The target, a UspA domain-containing protein from Nocardia (possibly one domain of it): MGYQRIVVGTNGSESAQIAVAVAGELAAALDLDVTALSVWKEGGRKAGTDPAWADELTAAAAEILTAAGATRIHRSELPGTPGTVLLEVAASEPGTLLIIGGGSLGSSKARLLGSTANHVSHHSESDVVFTHKIPKRWTTVGLTTDGSDSSITAVRRGYDVAAALGARPFLVTAAKTDDAGAVTLAEVEGRADVADPDLFGHDVLTGVPAAEAICNAAWKYDLVVIGNRGMSGPARLLGSVANKVTHDIDTNLLLVNTTHP

The starting binder, a nanobody of 122 residues: QVQLVESGGGSVQPGESLRLSCQASGRISNLVSMAWYRQAPGKQRELVARITRDGFIKYGDSAWGRFTISRDNTRNTVYLQMTSLNVEDTAVYYCNGESTNSSRTVEIIEYWGRGTQVTVSS

Predicted structure:
């Protein structure tokens, strides 16, 4: 049930360089092939957005991936619209983990024209990491849950990532009271079916709505994991908590597609 | 061709400090990262610290908080400042460098120095 490969988008921005570095560290930790993907537009709409420009970007990405510890590195340059191409490439093989810069940065200059990250968050059938920082050491991973079966799927996938990174997994829930949250986390811990559930830390968040609580706790974690509540069909909607966290969080975020393996 | 030459090793007492240097010669612009590894007797070689051409740093678990890696691109040199040394830091310390090619399936070339001995004993 593990990831089979990583695809990281790059448009040459600082945000993309962070994404590429994190992808290299995840590829090393999970022992996976990683593809650096750059998307260029046909025609001369912008100077330098052509195959040569894309080739230079994936060459630069390969250097970063190597330095981060990846050992099986591939480069791909494709024409099209960045968000569309990223989604198509990720969906072309099962078990793909897609990685892109957080916020409004994607593998192209879509920052100037729109948000590739937003498009991907709403439409990806693959799990996606949105990156914000390169940790000097992977220490802690926050696995958010509301106790639902779909959130437990995200907990299991996040546990495996934390274990590969050598980071401690924390079960994280937003609740009205500390006692209610503690009950939820105990139930999740009993149902997680992970290799070593005794490693879980617990973090009950209170006092504010769930998305704000999770974003306020981001400083504790090098990666936060959240389920997307399933996204299928042409009018997909990312869950409201996951959507707000994706837009607001100040740490690396793994968005898990809980309707597909 | 790249050659890596370490210096600065030696014997010290617990609590003391050492600074290791590694001089790269040859086509230094090809190195995407430089690193320090160490190997204690009977143990596997382990990463101590890695620094990229652009200054990104990764520390190994045993180095965290006590060691600092830095790189001087004008002198083609990487340094490891080691503080608060203890007997478990006794090892041969190796300089490592990596370069890549531009193929579609990337080939990674590693370069290794001969190592420098660090001994911490009372």
């Amino acid at each position: 049930m593990g990831y089979q490969r990583i695809v990281v988008g790059t448009n040459g921005s600082e945000s993309a360089q962070i994404a590429v570095a994190v992808a290299g560290e995840l590829a090393a930790a999970l022992d996976l092939d990683v593809t650096a993907l750059s998307v260029w537009k046909e025609g001369g709409r912008k100077a330098g957005t052509d195959p040569a420009w894309a080739d230079e970007l994936t060459a630069a990405a390969a250097e970063i991936l190597t330095a981060a510890g990846a050992t099986r590195i591939h480069r791909s340059e494709l024409p099209g619209t960045p968000g569309t191409v990223l989604l198509e490439v990720a969906a072309s093989e099962p078990g793909t983990l897609l990685i892109i810069g957080g916020g409004s940065l994607g593998s192209s200059k879509a920052r100037l024209l729109g948000s590739t990250a937003n498009h991907v968050s709403h439409h990806s059938e693959s799990d996606v990491v949105f990156t914000h920082k390169i940790p000097k050491r992977w220490t802690t991973v926050g696995l958010t849950t509301d106790g639902s079966d779909s959130s437990i799927t995200a907990v299991r996938r996040g546990y495996d990532v934390a274990a590969a990174l050598g980071a401690r997994p924390f079960l994280v829930t937003a609740a009205k009271t500390d006692d209610a949250g503690a009950v939820t986390l105990a139930e999740v811990e009993g149902r997680a079916d992970v290799a070593d559930p005794d490693l879980f830390g617990h973090d009950v968040l209170t006092g504010v709505p769930a998305a704000e609580a999770i974003c306020n706790a981001a400083w504790k974690y090098d990666l936060v994991v959240i389920g997307n509540r399933g996204m299928s069909g042409p009018a997909r909607l990312l869950g409201s908590v996951a959507n707000k966290v994706t837009h607001d969080i100040d740490t690396n975020l793994l968005l898990v597609n809980t309707t597909h393996p | 061709q790249v050659q890596l030459v370490e210096s600065g090793g030696g014997s010290v007492q617990p609590g003391e400090s050492l600074r290791l240097s590694c001089q790269a010669s040859g086509r230094i612009s090809n190195l995407v990262s430089m690193a320090w590894y160490r190997q204690a007797p009977g143990k596997q070689r382990e990463l101590v610290a890695r620094i990229t051409r652009d200054g990104f740093i990764k520390y190994g678990d045993s180095a965290w908080g006590r060691f600092t890696i830095s790189r001087d691109n004008t002198r083609n040199t990487v340094y490891l400042q080691m503080t608060s040394l203890n007997v478990e830091d006794t090892a041969v310390y190796y300089c490592n460098g990596e370069s890549t090619n531009s193929s579609r399936t990337v080939e990674i070339i590693e370069y290794w120095g001969r190592g420098t001995q660090v001994t911490v004993s009372s």

The site centers on a target helix bearing Glu63, Thr66 and Ala67. It extends to a strand carrying Ile73, Arg75 and Glu77, and to a loop running from Ile134 to Arg137. Numbering is sequential along each chain and follows no antibody scheme. All structures and binding effects here were computed, and none was measured. Each variant was built from the best design so far and compared with it.

The first variant put tyrosine in place of the binder's Arg53, a CDR2 residue that formed a salt bridge with the target's Glu63. Predicted binding was reduced, and the model found no reliable placement for the nanobody. A rigid, uncharged ring may have fitted poorly beside that glutamate. Arg53 stayed.

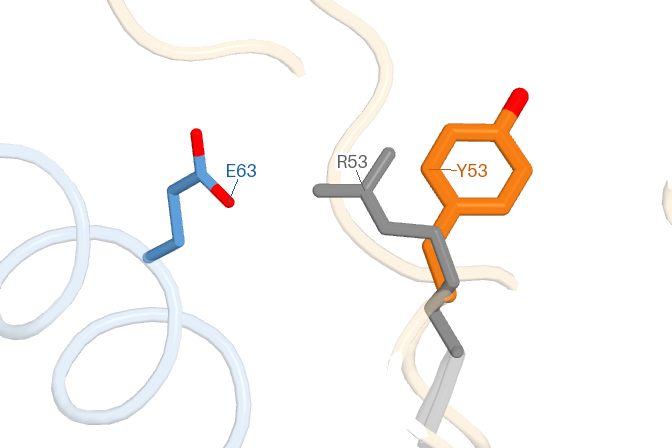
Tyrosine in place of Arg53 near the target's Glu63, with the old side chain gray, the new one orange and target residues blue, as in all the close-ups. Dashes in these pictures mark polar contacts in a single prediction; the text counts only contacts that most of the models share.

In CDR3, serine was tried in place of Asn101, which had no consistent contact with the target. The change was predicted to be neutral and was not kept. Serine made no steady contact either, so the side chain probably contributed little, although some contacts shifted elsewhere.

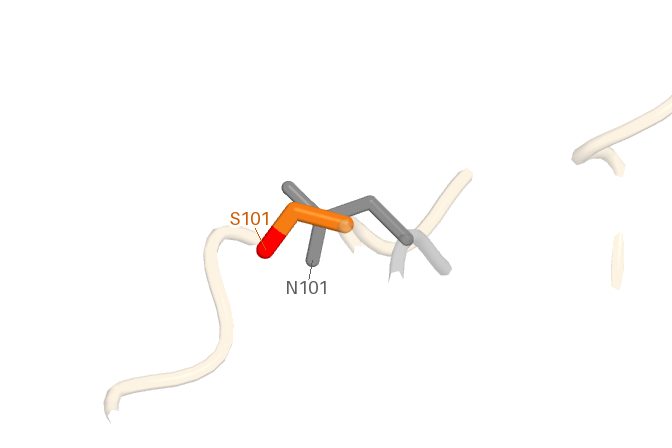
Serine in place of Asn101, with no target residue near enough to draw.

One variant combined glutamate in place of Thr52, serine in place of Lys58 and threonine in place of Val106. In CDR2, Thr52 had rested on the target's Ala67, while Lys58 had no steady partner. Val106, in CDR3, had lain against the target's Ile73 and Arg75 and paired backbones with Ile73. By the model, this variant was much less likely to bind, and it was dropped. Its position on the target was uncertain. Putting charged or polar groups at nonpolar contacts may have been costly, but no single change can be blamed.

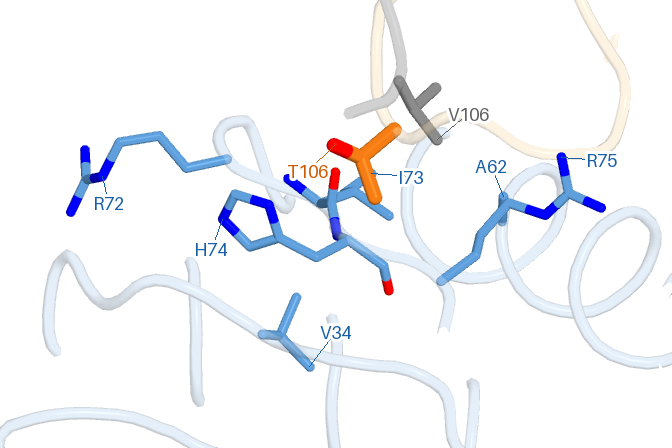
Threonine in place of Val106, overlaid on the earlier design's pose, with the target's Ala62, Ile73 and Arg75 among the residues drawn.

Another combination placed alanine in place of Ser33 in CDR1, along with leucine in place of Glu98 and valine in place of Ile108 in CDR3. Ser33 had touched the target's Ala67, Glu98 its Thr66, and Ile108 its Thr66 and Thr71. Predicted binding improved, making this the best design so far.

Ala33 and Val108 kept the contacts with Ala67 and Thr66, respectively, while Leu98 only grazed those residues. The binder's Val32 gained contact with the target's Ala67, its Thr100 reached Glu63, and its Tyr59 formed a backbone hydrogen bond with the target's Lys136. Shedding a hydroxyl and a charge may have suited the methyl-rich helix face, though the credit belongs to the changes as a group.

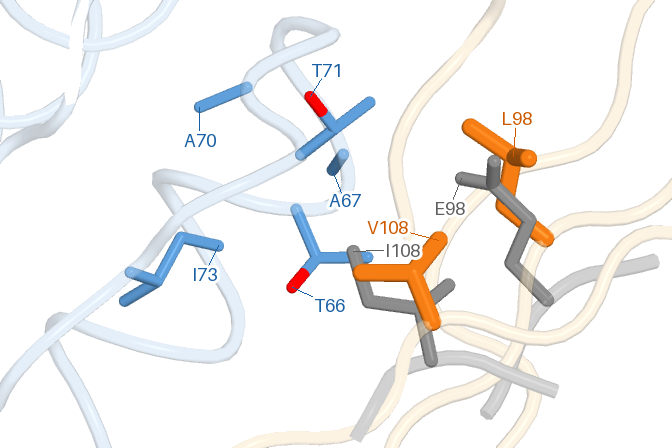
Valine in place of Ile108 and leucine in place of Glu98, near the target's Thr66, Ala67 and Thr71.

Alanine was then tried in place of Ser103, a CDR3 residue that only brushed the target's Arg75. The change was predicted to be deleterious and was set aside. Alanine's contact was just as faint, and the binder's neighboring Arg104 lost a hydrogen bond to the backbone of Arg75, suggesting that the loop sat less well.

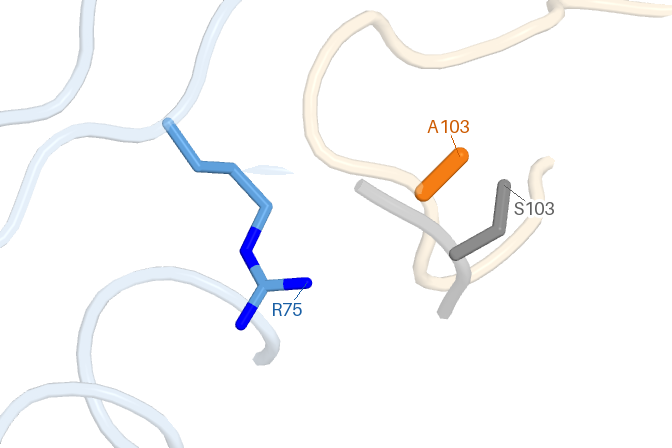
Alanine in place of Ser103, beside the target's Arg75.

The same position next received glycine in place of Ser103, with its light touch on the target's Arg75. The model judged this variant more likely to bind, and it became the best design so far. The backbone of Gly103 now formed a hydrogen bond with Arg75. Since alanine also lacked the hydroxyl and fared worse, the likely advantage was glycine's ability to adopt backbone angles that other residues find strained.

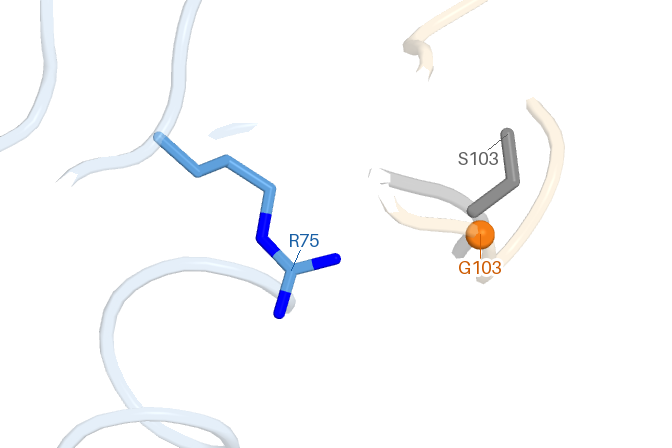
Glycine in place of Ser103, beside the target's Arg75.

Back in CDR2, isoleucine went in place of Thr52, which sat against the target's Ala67. Predicted binding fell sharply, so threonine remained. Isoleucine reached the target's Ile64 as well as Ala67, but the contacts recently gained by the binder's Val32, Tyr59 and Thr100 disappeared. The larger side chain probably disturbed the fit against the helix, showing how a residue can touch more while the whole interface suffers.

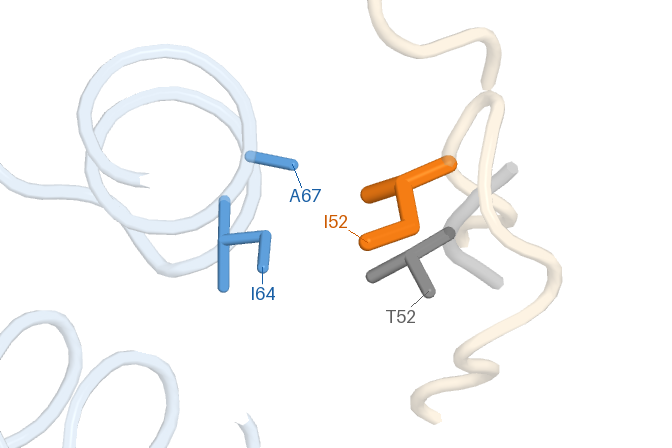
Isoleucine in place of Thr52, with the target's Ile64 and Ala67.

The following variant carried serine in place of Asp54, a CDR2 residue without a steady target contact. It was predicted to be strongly deleterious and was discarded. Serine found no partner either, yet the binder's Tyr59 lost its backbone bond to the target's Lys136, and the framework residue Trp64 left the target's Arg137. Direct contacts at position 54 do not explain this; aspartate may have helped shape the loop.

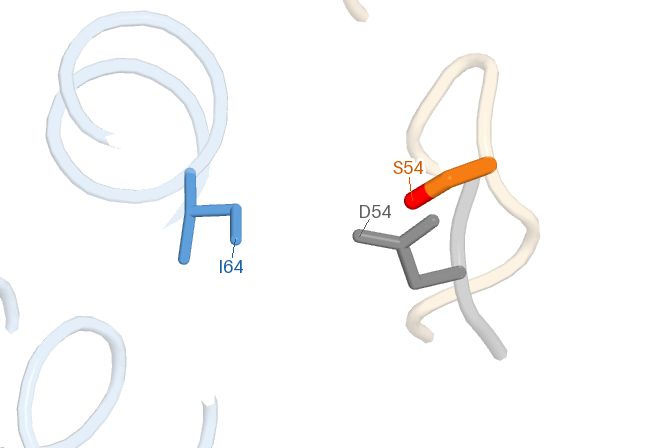
Serine in place of Asp54, near the target's Ile64.

In CDR3, asparagine was introduced in place of Val108, which leaned on the target's Thr66. This variant was far less likely to bind, by the model, and valine was retained. Asparagine formed hydrogen bonds with Thr66 and the backbone of the target's Ala70. However, the nanobody shifted, and its Val106 lost contact with the target's Ala62 and Arg75. The new polar bonds apparently did not repay the lost nonpolar packing.

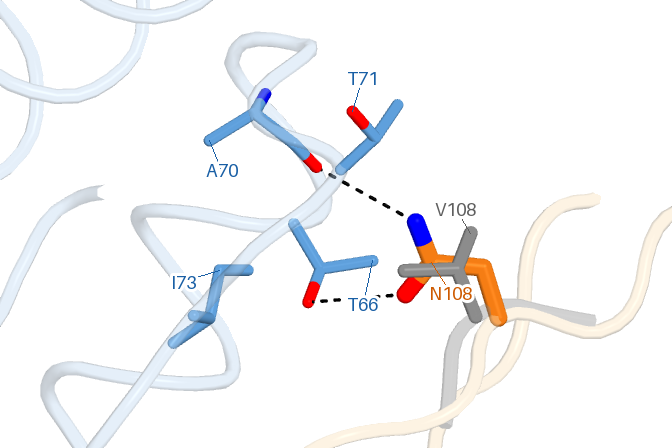
Asparagine in place of Val108, among the target's Thr66, Ala70, Thr71 and Ile73.

Position 54 was revisited with asparagine in place of Asp54, which still had no consistent target partner. Predicted binding was essentially unchanged, and aspartate stayed. Asparagine lightly touched the target's Gln17 and Ile64. Set beside the serine result, this suggests that the shape shared by aspartate and asparagine, both common in tight turns, mattered more than charge.

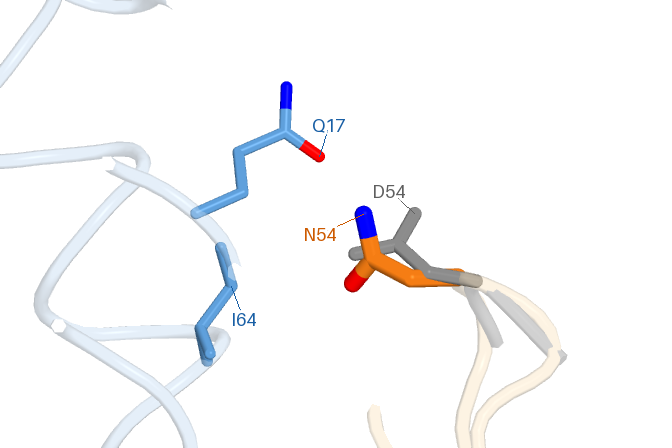
Asparagine in place of Asp54, with the target's Gln17 and Ile64.

Nearby in CDR2, valine went in place of Phe56, whose ring lay on the target's Ile134. The change was predicted to be beneficial and was carried forward in the best design so far. Valine kept the same contact, so the contacts alone do not explain the gain. A compact hydrophobic group may have met Ile134 with less crowding.

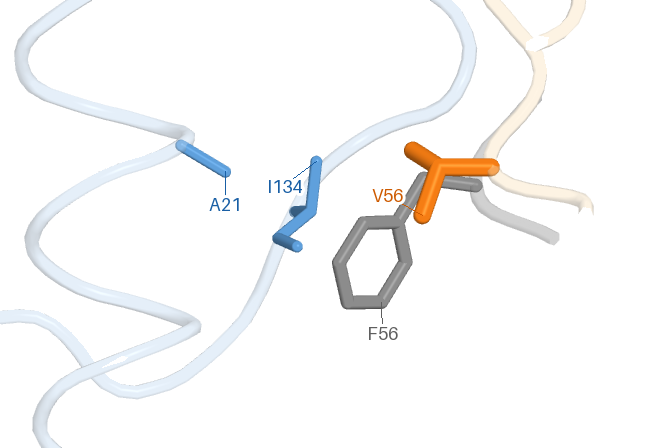
Valine in place of Phe56, with the target's Ala21 and Ile134.

In CDR1, isoleucine was tested in place of Val32, which nestled against the target's Glu63, Thr66 and Ala67. Predicted binding was greatly reduced, and valine stayed. Isoleucine still touched Glu63 and Thr66 but lost Ala67, and the binder's Thr100 came away from Glu63. The space against the helix seemed too tight for even one extra carbon.

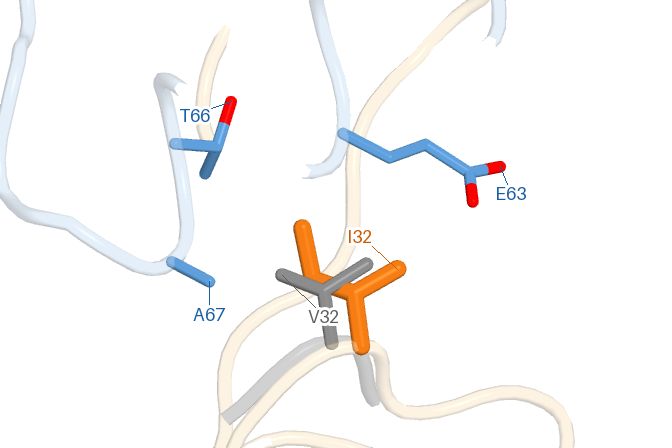
Isoleucine in place of Val32, against the target's Glu63, Thr66 and Ala67.

Histidine in place of Arg53 altered the binder's salt bridge partner for the target's Glu63. The model rated the variant about as likely to bind as before, and it was not adopted. Histidine barely reached Glu63, and the binder's Val56 lost contact with the target's Ile134. The salt bridge therefore seemed dispensable in this design, and tyrosine's earlier cost may have owed more to its larger ring than to the missing charge.

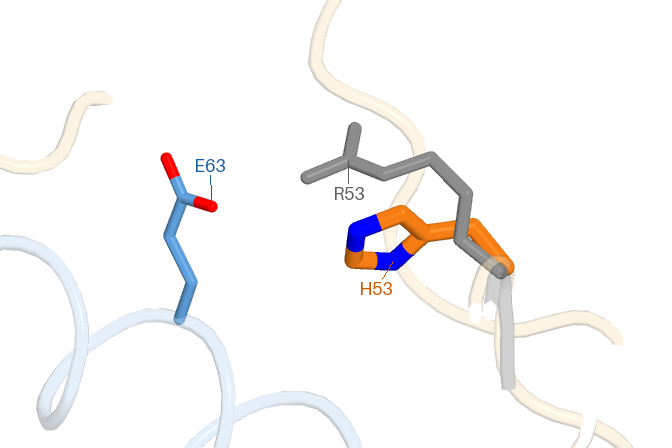
Histidine in place of Arg53, near the target's Glu63.

Another CDR2 variant had proline in place of Ile57, which skimmed the target's Pro135 and Lys136. The change was predicted to be highly deleterious and was left behind. Proline made no steady contact, and on either side of it the binder's Val56 left the target's Ile134 and Tyr59 lost its backbone bond to Lys136. Proline restricts the backbone and lacks an amide hydrogen, so it probably distorted this stretch.

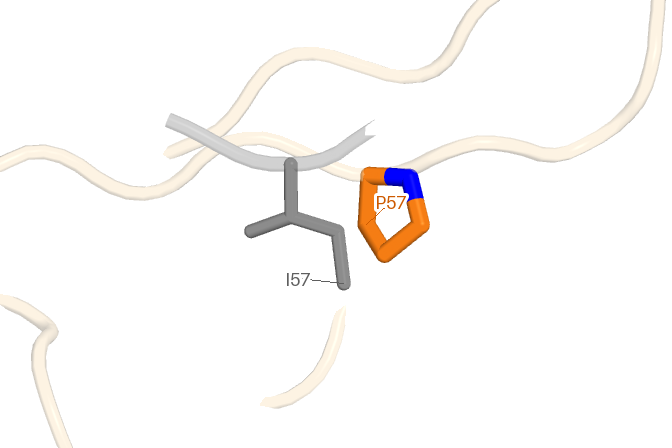
Proline in place of Ile57, with no target residue within drawing range.

A CDR3 variant combined alanine in place of Gly103, tyrosine in place of Val106 and leucine in place of Val108. Gly103 had bonded through its backbone to the target's Arg75. Val106 had contacted the target's Ala62, Ile73 and Arg75, and Val108 its Thr66 and Thr71. Predicted binding dropped steeply, and none of the changes was kept. The model could not settle on a bound arrangement. Every change added bulk, so crowding is plausible, but their shares cannot be separated.

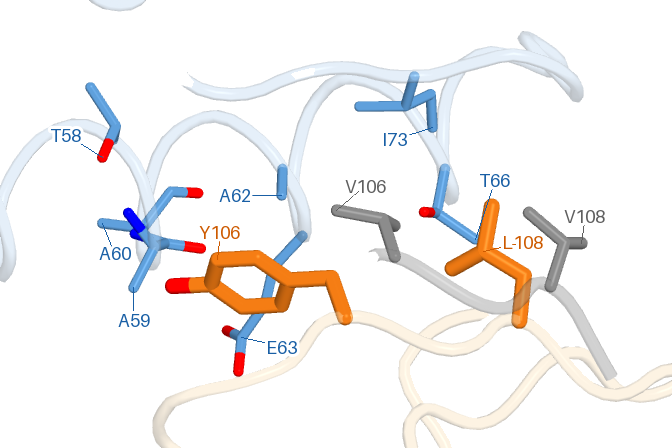
Leucine in place of Val108 and tyrosine in place of Val106, overlaid on the earlier design's pose near the target's Ala62, Thr66 and Ile73.

Asparagine was also tried in place of Lys58, which by now lay against the target's Glu25 and Lys136 and formed a salt bridge with Glu25. The variant was much less likely to bind, by the model, so lysine remained. No dependable complex emerged. Short, neutral asparagine presumably could replace neither lysine's reach nor its charge.

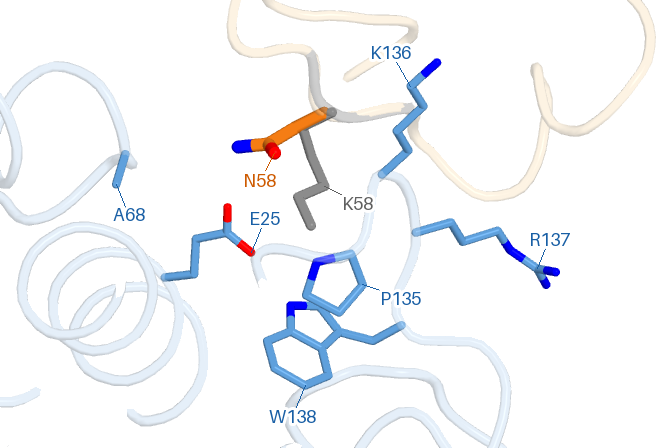
Asparagine in place of Lys58, overlaid on the earlier design's pose, with the target's Glu25 and Lys136 among the residues drawn.

Position 52 then received alanine in place of Thr52, the binder residue resting on the target's Ala67. Predicted binding improved, and the change was kept. Alanine only grazed Ala67. Together with the large loss for isoleucine, this suggests that the position benefited more from leaving room for the helix than from adding contact.

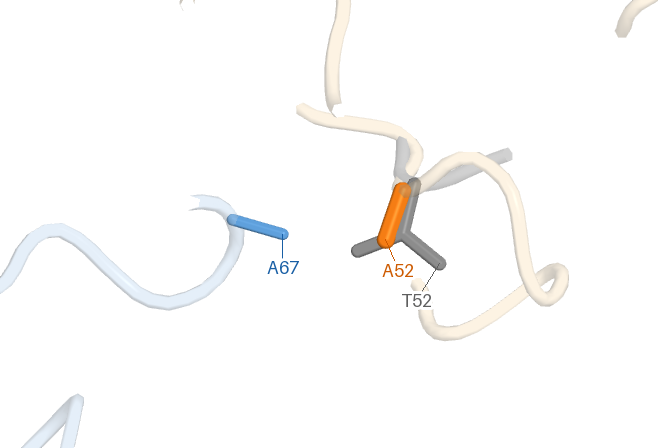
Alanine in place of Thr52, beside the target's Ala67.

That variant was the best overall, with a confidently modeled interface and predicted binding far better than at the start. It carried Ala33, Ala52, Val56, Leu98, Gly103 and Val108.

Its sequence: QVQLVESGGGSVQPGESLRLSCQASGRISNLVAMAWYRQAPGKQRELVARIARDGVIKYGDSAWGRFTISRDNTRNTVYLQMTSLNVEDTAVYYCNGLSTNSGRTVEVIEYWGRGTQVTVSS

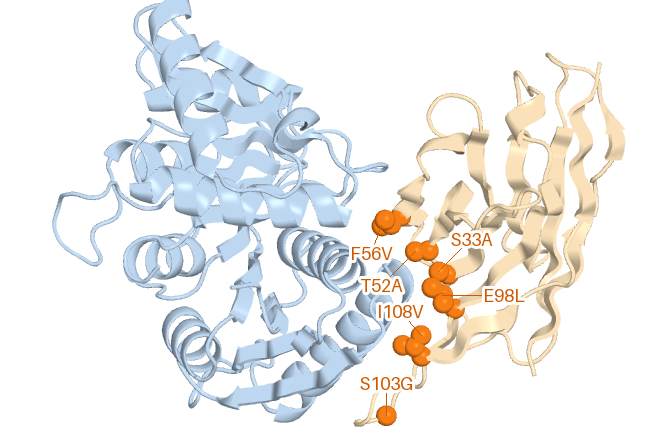
The whole final complex, with the target pale blue, the binder pale orange and the side chains that differ from the start shown as orange spheres.

Against this target, the predictions favor small, mostly nonpolar side chains facing the helix at Glu63, Thr66 and Ala67. That means valine at binder position 32 and alanine at 52, with Ala33, Leu98 and Val108 supported as a group. Along the target's strand, they favor glycine at binder position 103 for its backbone bond to Arg75. Beside it, the binder's Val106 covered Ala62, Ile73 and Arg75, and its Arg104 formed salt bridges with Asp55 and Glu77, though neither was tested alone.

On the other side of the site, the predictions favor a compact hydrophobic residue at binder position 56 against the target's Ile134, lysine at 58 for Glu25, and aspartate or asparagine at 54. The final model also relied on the binder's Tyr59, Asp61 and Trp64 to meet the target's Lys136 and Arg137. Binder position 53 accepted arginine or histidine. The changes to avoid, by these predictions, are added bulk at 32 or 52, tyrosine at 53, serine at 54, proline at 57, alanine at 103, and asparagine at 58 or 108.